Q: A loop phenylalanine stands out at this site on a bacterial acylphosphatase. How does an antibody Fv meet it?

Target: MATTRAHIVVSGRVQGVFYRYSAVEEATRLGLSGWVKNLRDGRVEAVAEGERDAVERFVEWCRRGPPSAHVEKLDVDWEAPTGEFRGFETRY

Starting Fv: VH: QVQLQESGPELVKPGASVKISCKASGYTFTNSFISWVKQSNGKSLEWIGIISAGMGVTNYNQKFKGKATLTVDQASSTAYMQLNSLTSEDSAVYYCVRSDEQDDALLYWGQGTTLTVSS VL: DIVLTQSPSSIYASLGERVTLTCKASQDRIKGLNWFQQKPGKSPKTLIYRIDKLMDGVPSRFSGGGSGQDYSLTISSLEFEDIGIYYCLQASGATYTFGGGTRLEIK

The two are predicted to dock like this:
């Protein structure tokens, strides 16, 4: 099926709750590539690329986050895939 | 100045439990993680687990699940590690370490707690 | 399972000498490679995080580097206070793996 890319920014109590590492686990389980990182302002940013249904499932996961997270806002921009990523990993 | 002050040396019998404390100062305790590390024979290092000081969320090395329990008391800025069902293999020096999730680092180490399990 | 191999287990070097310590990973694309020093009878002291970032207060004669599976810590001019055991560690934020250490001695 079609490959897509989502650029995701997560606001709320999302740092210090293992959000990034949980995101890597979920994205890997879904067969996605891309990255996730903490922003200096306390938000979390991610890029996920892969099969459309899998990317959509990942976006829905991001809306909830790991059990200890409290997501207040999720911003999603859909972008053209580039094929540049191998696997899903944390970034700085 | 960041400091992690651990409780003093412990001499205990096999089968007992021990609770090691780690009092933090010089920074905002609830914004950090505390990791625990075992050093055997003055050389061999193993990561035990990590706890979010602000949220109490833990992640353990599989080897130490059931052996170690990590907790925090935010009011006293103190992290705790309880070790259960002690054997001679648990004799080691135990460190608490301020972890930085952002930089994937063990940044500031406590002075260590020597545990001796002796029959 | 990531394995970090530090070899040799001991290095003997003269004061003022340039010393390079190595750490080899069983996998590539290591993100959080740290170096720490442990002097006899003391607790560890972190020197380097994220491969090449110096901790505040660490002398500039220390530097880190590497990529792929091969990482190094360099002391540009060995001083007497640099004696001790040096460890690398790989960190993934929530988990940590340690190398076996390299003992650095003055000959």
């Amino acid at each position: 099926m079609a490959t897509t890319r989502a650029h995701i920014v997560v606001s709320g109590r999302v740092q210090g709750v293992f959000y990034r590492y949980s995101a890597v686990e979920e994205a890997t389980r879904l067969g996605l590539s891309g990255w996730v990182k903490n922003l200096r302002d306390g938000r979390v940013e991610a890029v996920a690329e892969g099969e459309r249904d899998a990317v959509e499932r990942f976006v829905e996961w991001c809306r909830r986050g790991p059990p200890s997270a409290h997501v207040e806002k999720l911003d999603v921009d859909w972008e053209a895939p580039t094929g540049e990523f191998r696997g899903f990993e944390t970034r700085y | 100045q960041v400091q992690l002050q651990e409780s003093g040396p412990e001499l205990v019998k096999p089968g007992a439990s021990v609770k090691i404390s780690c009092k933090a100062s010089g920074y905002t305790f609830t914004n950090s993680f505390i990791s625990w590390v075992k050093q055997s024979n003055g050389k061999s290092l193993e990561w035990i687990g990590i706890i979010s000081a602000g949220m109490g969320v833990t992640n353990y090395n599989q080897k130490f699940k059931g052996k170690a329990t990590l907790t925090v008391d935010q009011a006293s800025s103190t992290a705790y590690m309880q070790l259960n069902s002690l054997t001679s293999e648990d004799s080691a020096v135990y460190y608490c370490v301020r972890s930085d999730e952002q930089d994937d680092a063990l940044l500031y180490w406590g002075q260590g707690t020597t545990l001796t399990v002796s029959s | 399972d990531i394995v970090l191999t530090q070899s040799p287990s001991s290095i003997y070097a003269s004061l003022g000498e340039r010393v390079t310590l190595t750490c080899k990973a069983s996998q590539d694309r290591i993100k959080g490679l740290n170096w720490f020093q442990q002097k006899p009878g003391k607790s560890p002291k972190t020197l380097i995080y994220r491969i090449d970032k110096l901790m505040d207060g660490v002398p500039s004669r220390f530097s880190g580097g590497g990529s792929g599976q091969d990482y190094s810590l360099t002391i540009s001019s060995l001083e007497f206070e640099d004696i001790g055991i040096y460890y690398c560690l790989q960190a993934s934020g929530a988990t940590y793996t340690f190398g076996g250490g390299t003992r650095l001695e003055i000959k």

A: Antibody residues carry HC or LC for heavy or light chain, numbered sequentially along each; unlabelled residues are the target's. The phenylalanine, F18, lies against HC F33, HC I50, HC V57 and LC A94. The third HC loop reaches R20 and Y21 on a helix, while the LC meets E89 and Y92. All structures and binding outcomes here are computer predictions, not laboratory measurements.

Q: What happens with HC E101V, HC D103M and LC A94F together?

A: The design ranks far worse. In the template, meaning the best design so far, HC E101 forms a salt bridge with R20, HC D103 grazes Y92 and LC A94 rests on F18. Trading two acids and a small residue for hydrophobic ones leaves no reliable pose, and no single mutation can be blamed.

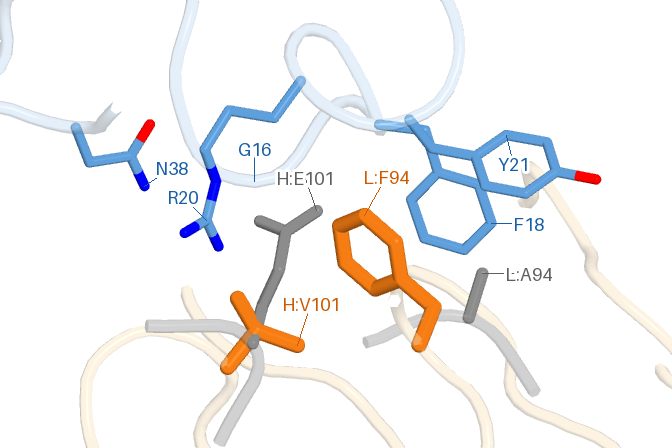
HC E101V and LC A94F near F18, R20 and Y21, with old side chains gray, new ones orange and target residues blue. The close-ups each come from a single predicted structure, whose polar contacts are dashed; some don't hold up in repeat predictions, and the text doesn't count them.

Q: And LC G32P, in the first LC loop?

A: It ranks worse. Proline presses on Y92, which glycine only brushed, but HC E101 and HC D104 both lose hydrogen bonds to Y21. The rigid ring may shift the neighboring HC loop, and that loop's new contacts with Q15, R20 and N38 apparently do not compensate.

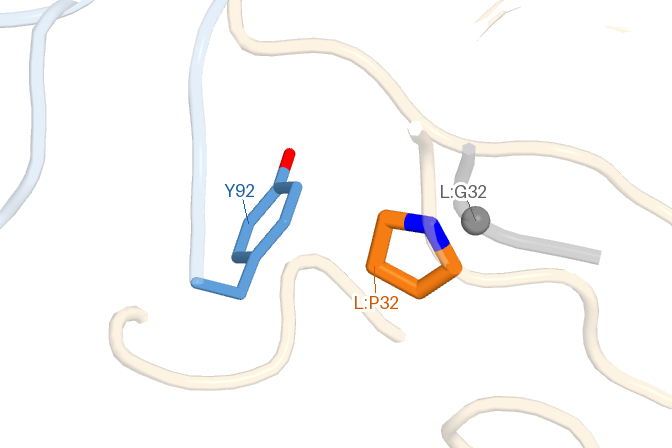
LC G32P beside Y92.

Q: How does LC G93N fare?

A: Its rank is about unchanged. Glycine in this third LC loop skims Y21, and asparagine skims Y21 and V24 without forming a firm contact.

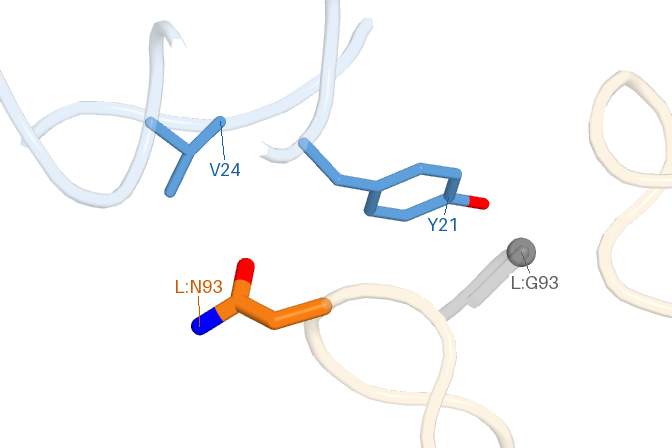
LC G93N near Y21 and V24, with the old binder laid onto the new pose.

Q: What about HC M55Y, in the second HC loop?

A: This design ranks better and becomes the template. Tyrosine keeps methionine's packing on R13 and V17 and adds G16. Glycine has no side chain to shield its backbone, so a flat ring plausibly fits well against this stretch.

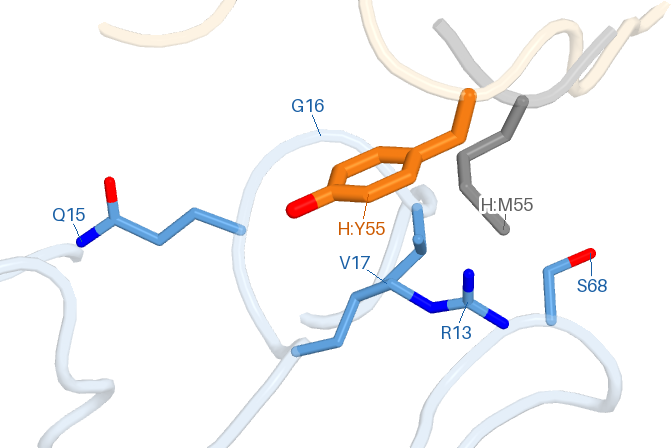
HC M55Y with R13, G16 and V17.

Q: Next, HC Q102L?

A: It ranks worse. In the new template, glutamine lightly touches R20, N38 and Y92. Leucine settles against N38, and LC K31 gains a backbone hydrogen bond to Y92. Those gains do not explain the drop, though such polar surroundings may suit an amide better than a hydrocarbon.

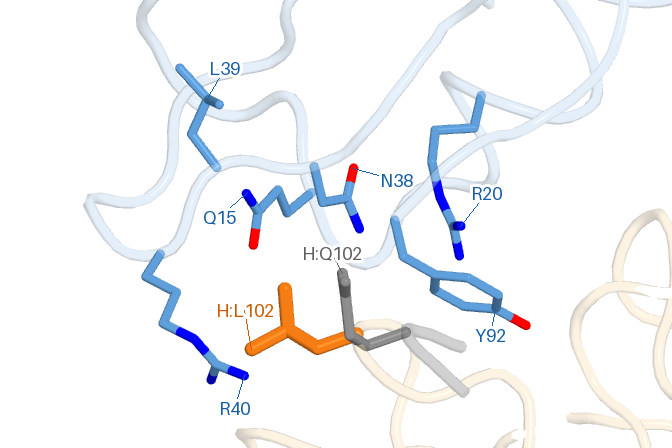
HC Q102L among R20, N38 and Y92.

Q: Suppose HC Y55H, HC V57N and HC E101K come together?

A: The result ranks far worse, with no dependable pose. The mutations shrink the ring on R13, G16 and V17, make the valine against F18 and S68 polar, and reverse a charge near R20. Each could contribute.

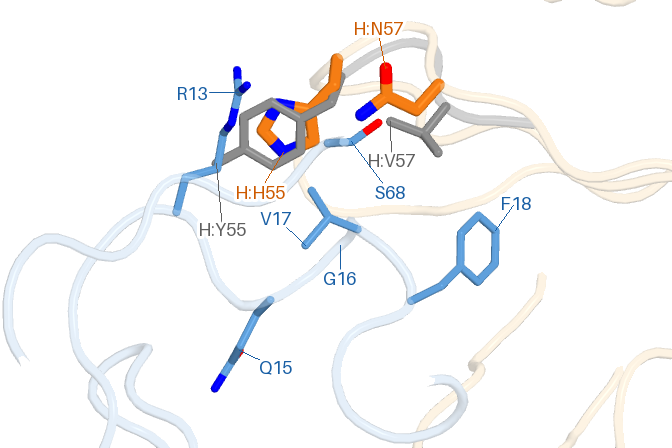
HC Y55H and HC V57N near R13, V17, F18 and S68, with the variant laid onto the earlier design's pose.

Q: What does HC E101Q do?

A: It ranks worse. The template's glutamate hydrogen-bonds to the backbone of G16 and, through its own backbone, to R20. Glutamine keeps both bonds, although HC D104 stops packing on Y92. The negative charge may matter beside R20, even without a direct salt bridge in this template.

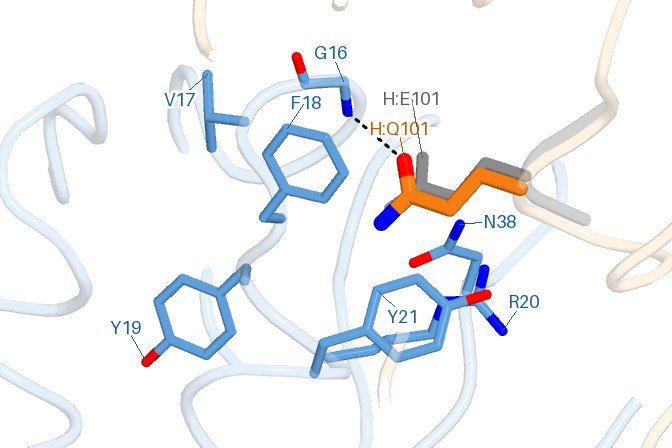
HC E101Q near G16 and R20.

Q: And HC D104Y, further along that loop?

A: That design ranks far worse. Aspartate forms a salt bridge with R20, hydrogen-bonds to Y21 and Y92, and packs against Y92. Tyrosine gives all this up to lie on F18, and LC K31 loses its packing on E89. A new backbone bond from HC Q102 to R20 seems a poor exchange for an acid linking three target residues.

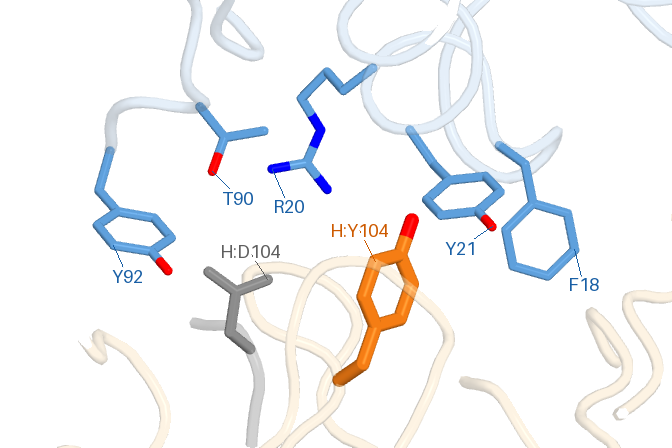
HC D104Y with F18, R20, Y21 and Y92.

Q: How about combining HC Y55D, HC D104T and LC G93N?

A: Together they rank far worse, and the pose is uncertain. LC G93N made little difference alone in the starting design, so suspicion falls on losing the ring over G16, the acid beside R20, or both.

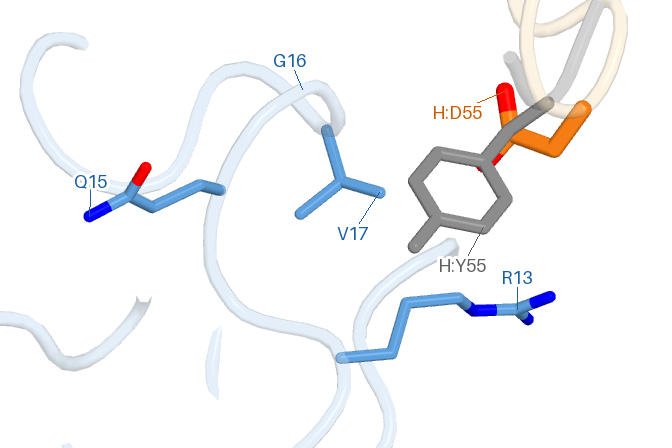
HC Y55D near R13, G16 and V17, with the variant laid onto the earlier design's pose.

Q: What comes of LC R29K?

A: The design ranks level with the template. Arginine pairs with E89 but also sits near the positive R86, whereas lysine only grazes E89. Losing an attraction and a repulsion may roughly cancel, and the template keeps arginine.

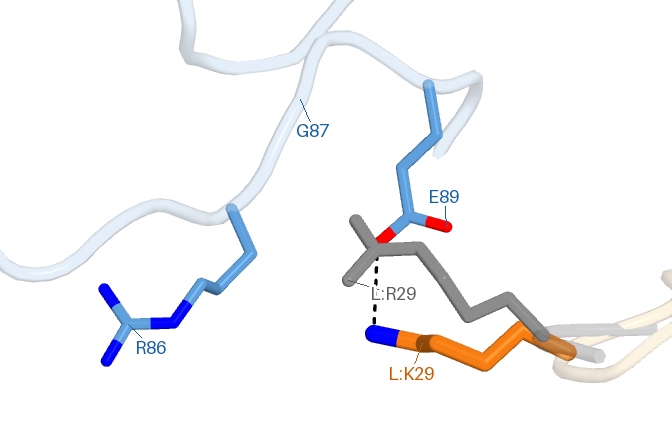
LC R29K near R86 and E89.

Q: And HC E101K by itself?

A: It ranks worse. Lysine retains the backbone bond to R20 and adds one to N38, but the bond to G16 disappears. A positive charge near R20 is probably unwelcome too. The drop is smaller than with HC Y55H and HC V57N alongside, suggesting that one or both added to that loss.

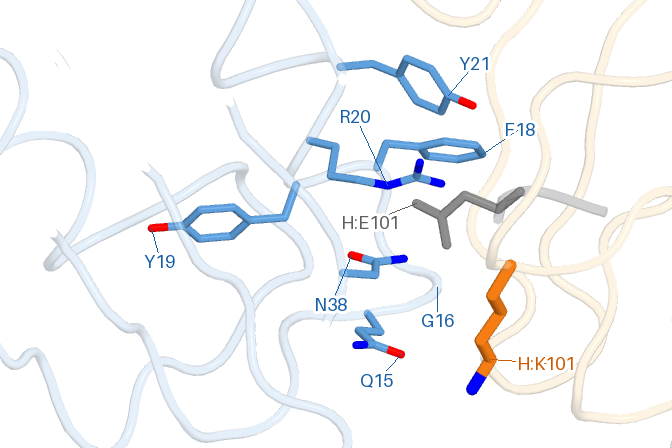
HC E101K near G16, R20 and N38.

Q: What about HC E101D?

A: This also ranks worse. Aspartate keeps the backbone bond to R20 and gains both a salt bridge there and a hydrogen bond to N38, yet the shorter side chain loses G16. Taken with glutamine and lysine, this suggests the position needs both glutamate's reach and its charge.

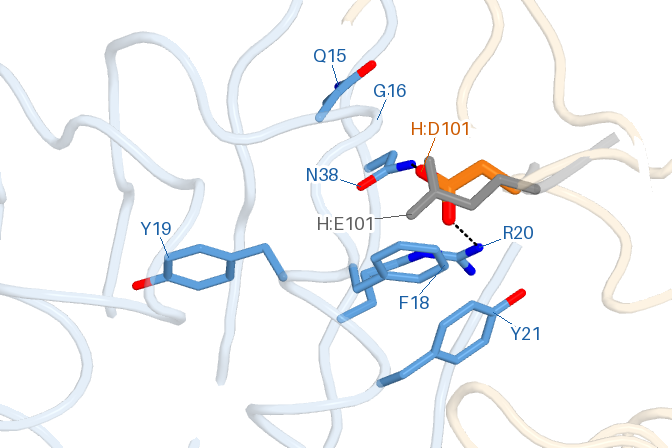
HC E101D near G16, R20 and N38.

Q: How do HC S32Y, LC A94L and LC T95P fare together?

A: The design ranks far better and takes over as the template. Leucine touches F18 and Y21, as alanine did, and may fill the space beside these rings more fully. The other two positions have no lasting target contact before or after, though proline could stiffen the third LC loop. Elsewhere, HC Q102 gains a hydrogen bond to Q15, HC D104 packs on Y21 and LC R29 on E89. The credit belongs to the set, since none is tested alone.

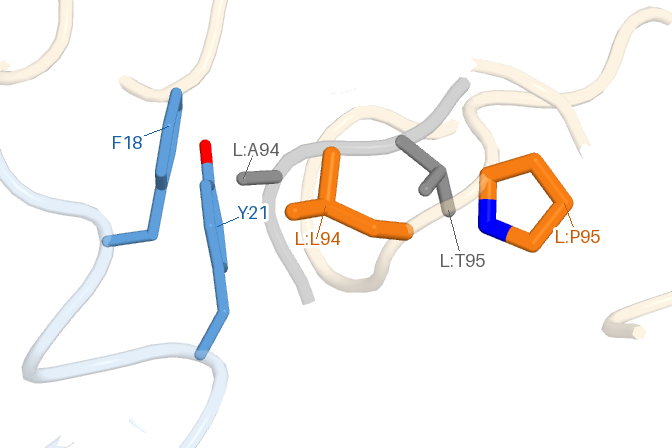
LC A94L and LC T95P near F18 and Y21, with the old binder laid onto the new pose.

Q: And LC R50L, in the second LC loop?

A: It ranks worse. Both residues lie against Y92, but with leucine LC K31 no longer packs on E89. Arginine's long, positive side chain may suit the aromatic ring better or help position its neighbors.

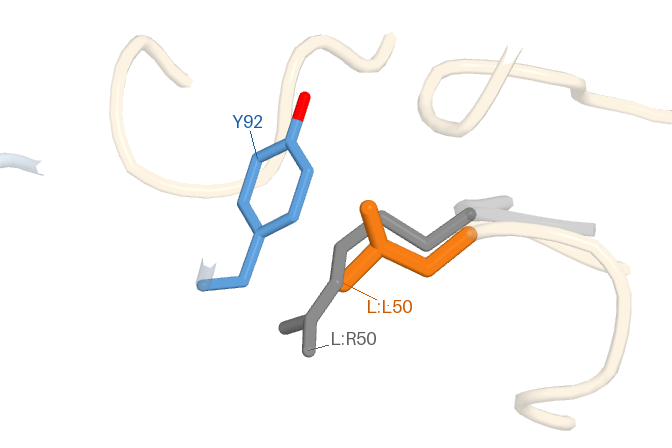
LC R50L beside Y92.

Q: What follows from HC E101Y, HC D104E and LC Y96F?

A: The combination ranks far worse. HC Y101 lies on Q15 and G16 but loses glutamate's bonds to G16 and R20. HC E104 keeps Y92 and reaches T90, abandoning R20 and Y21. LC F96 still touches Y21 but lacks the hydroxyl that bonded to it, and LC L94 leaves F18. The polar network around the helix seems to unravel, though each mutation's share is unknown.

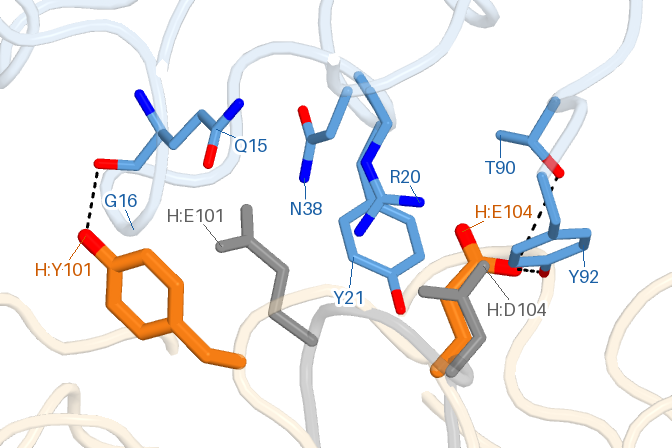
HC D104E and HC E101Y among G16, R20, Y21, T90 and Y92.

Q: Which design is best overall?

A: The one carrying HC S32Y, HC M55Y, LC A94L and LC T95P. It ranks far better than the start, with a confidently predicted interface.

Final Fv: VH: QVQLQESGPELVKPGASVKISCKASGYTFTNYFISWVKQSNGKSLEWIGIISAGYGVTNYNQKFKGKATLTVDQASSTAYMQLNSLTSEDSAVYYCVRSDEQDDALLYWGQGTTLTVSS VL: DIVLTQSPSSIYASLGERVTLTCKASQDRIKGLNWFQQKPGKSPKTLIYRIDKLMDGVPSRFSGGGSGQDYSLTISSLEFEDIGIYYCLQASGLPYTFGGGTRLEIK

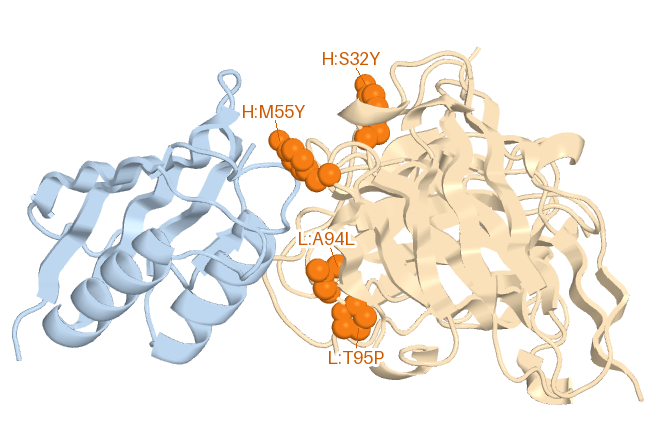
The whole final complex, with the target pale blue, the binder pale orange and side chains that differ from the start as orange spheres.

Q: So what does this target want from a binder?

A: The predictions favor a largely hydrophobic cradle for F18, built from HC F33, HC I50, HC V57 and LC L94, with tyrosine at HC 55 covering R13, G16 and V17. Leucine at LC 94 is favored as part of a set with LC P95 and HC Y32.

Around the helix, they favor precisely sized polar groups: glutamate at HC 101 reaching G16, glutamine at HC 102 toward Q15, and aspartate at HC 104 joining R20, Y21 and Y92. LC Y96 also bonds to Y21, while the positive LC K31 and LC R50 meet E89 and Y92. LC 29 tolerates lysine and LC 93 asparagine.

The predictions argue against neutralizing, reversing or shortening the acid at HC 101, a bulky ring at HC 104, leucine at HC 102 or LC 50, and proline at LC 32. Extra packing tends not to pay when it costs the bonds to G16, R20 and Y21.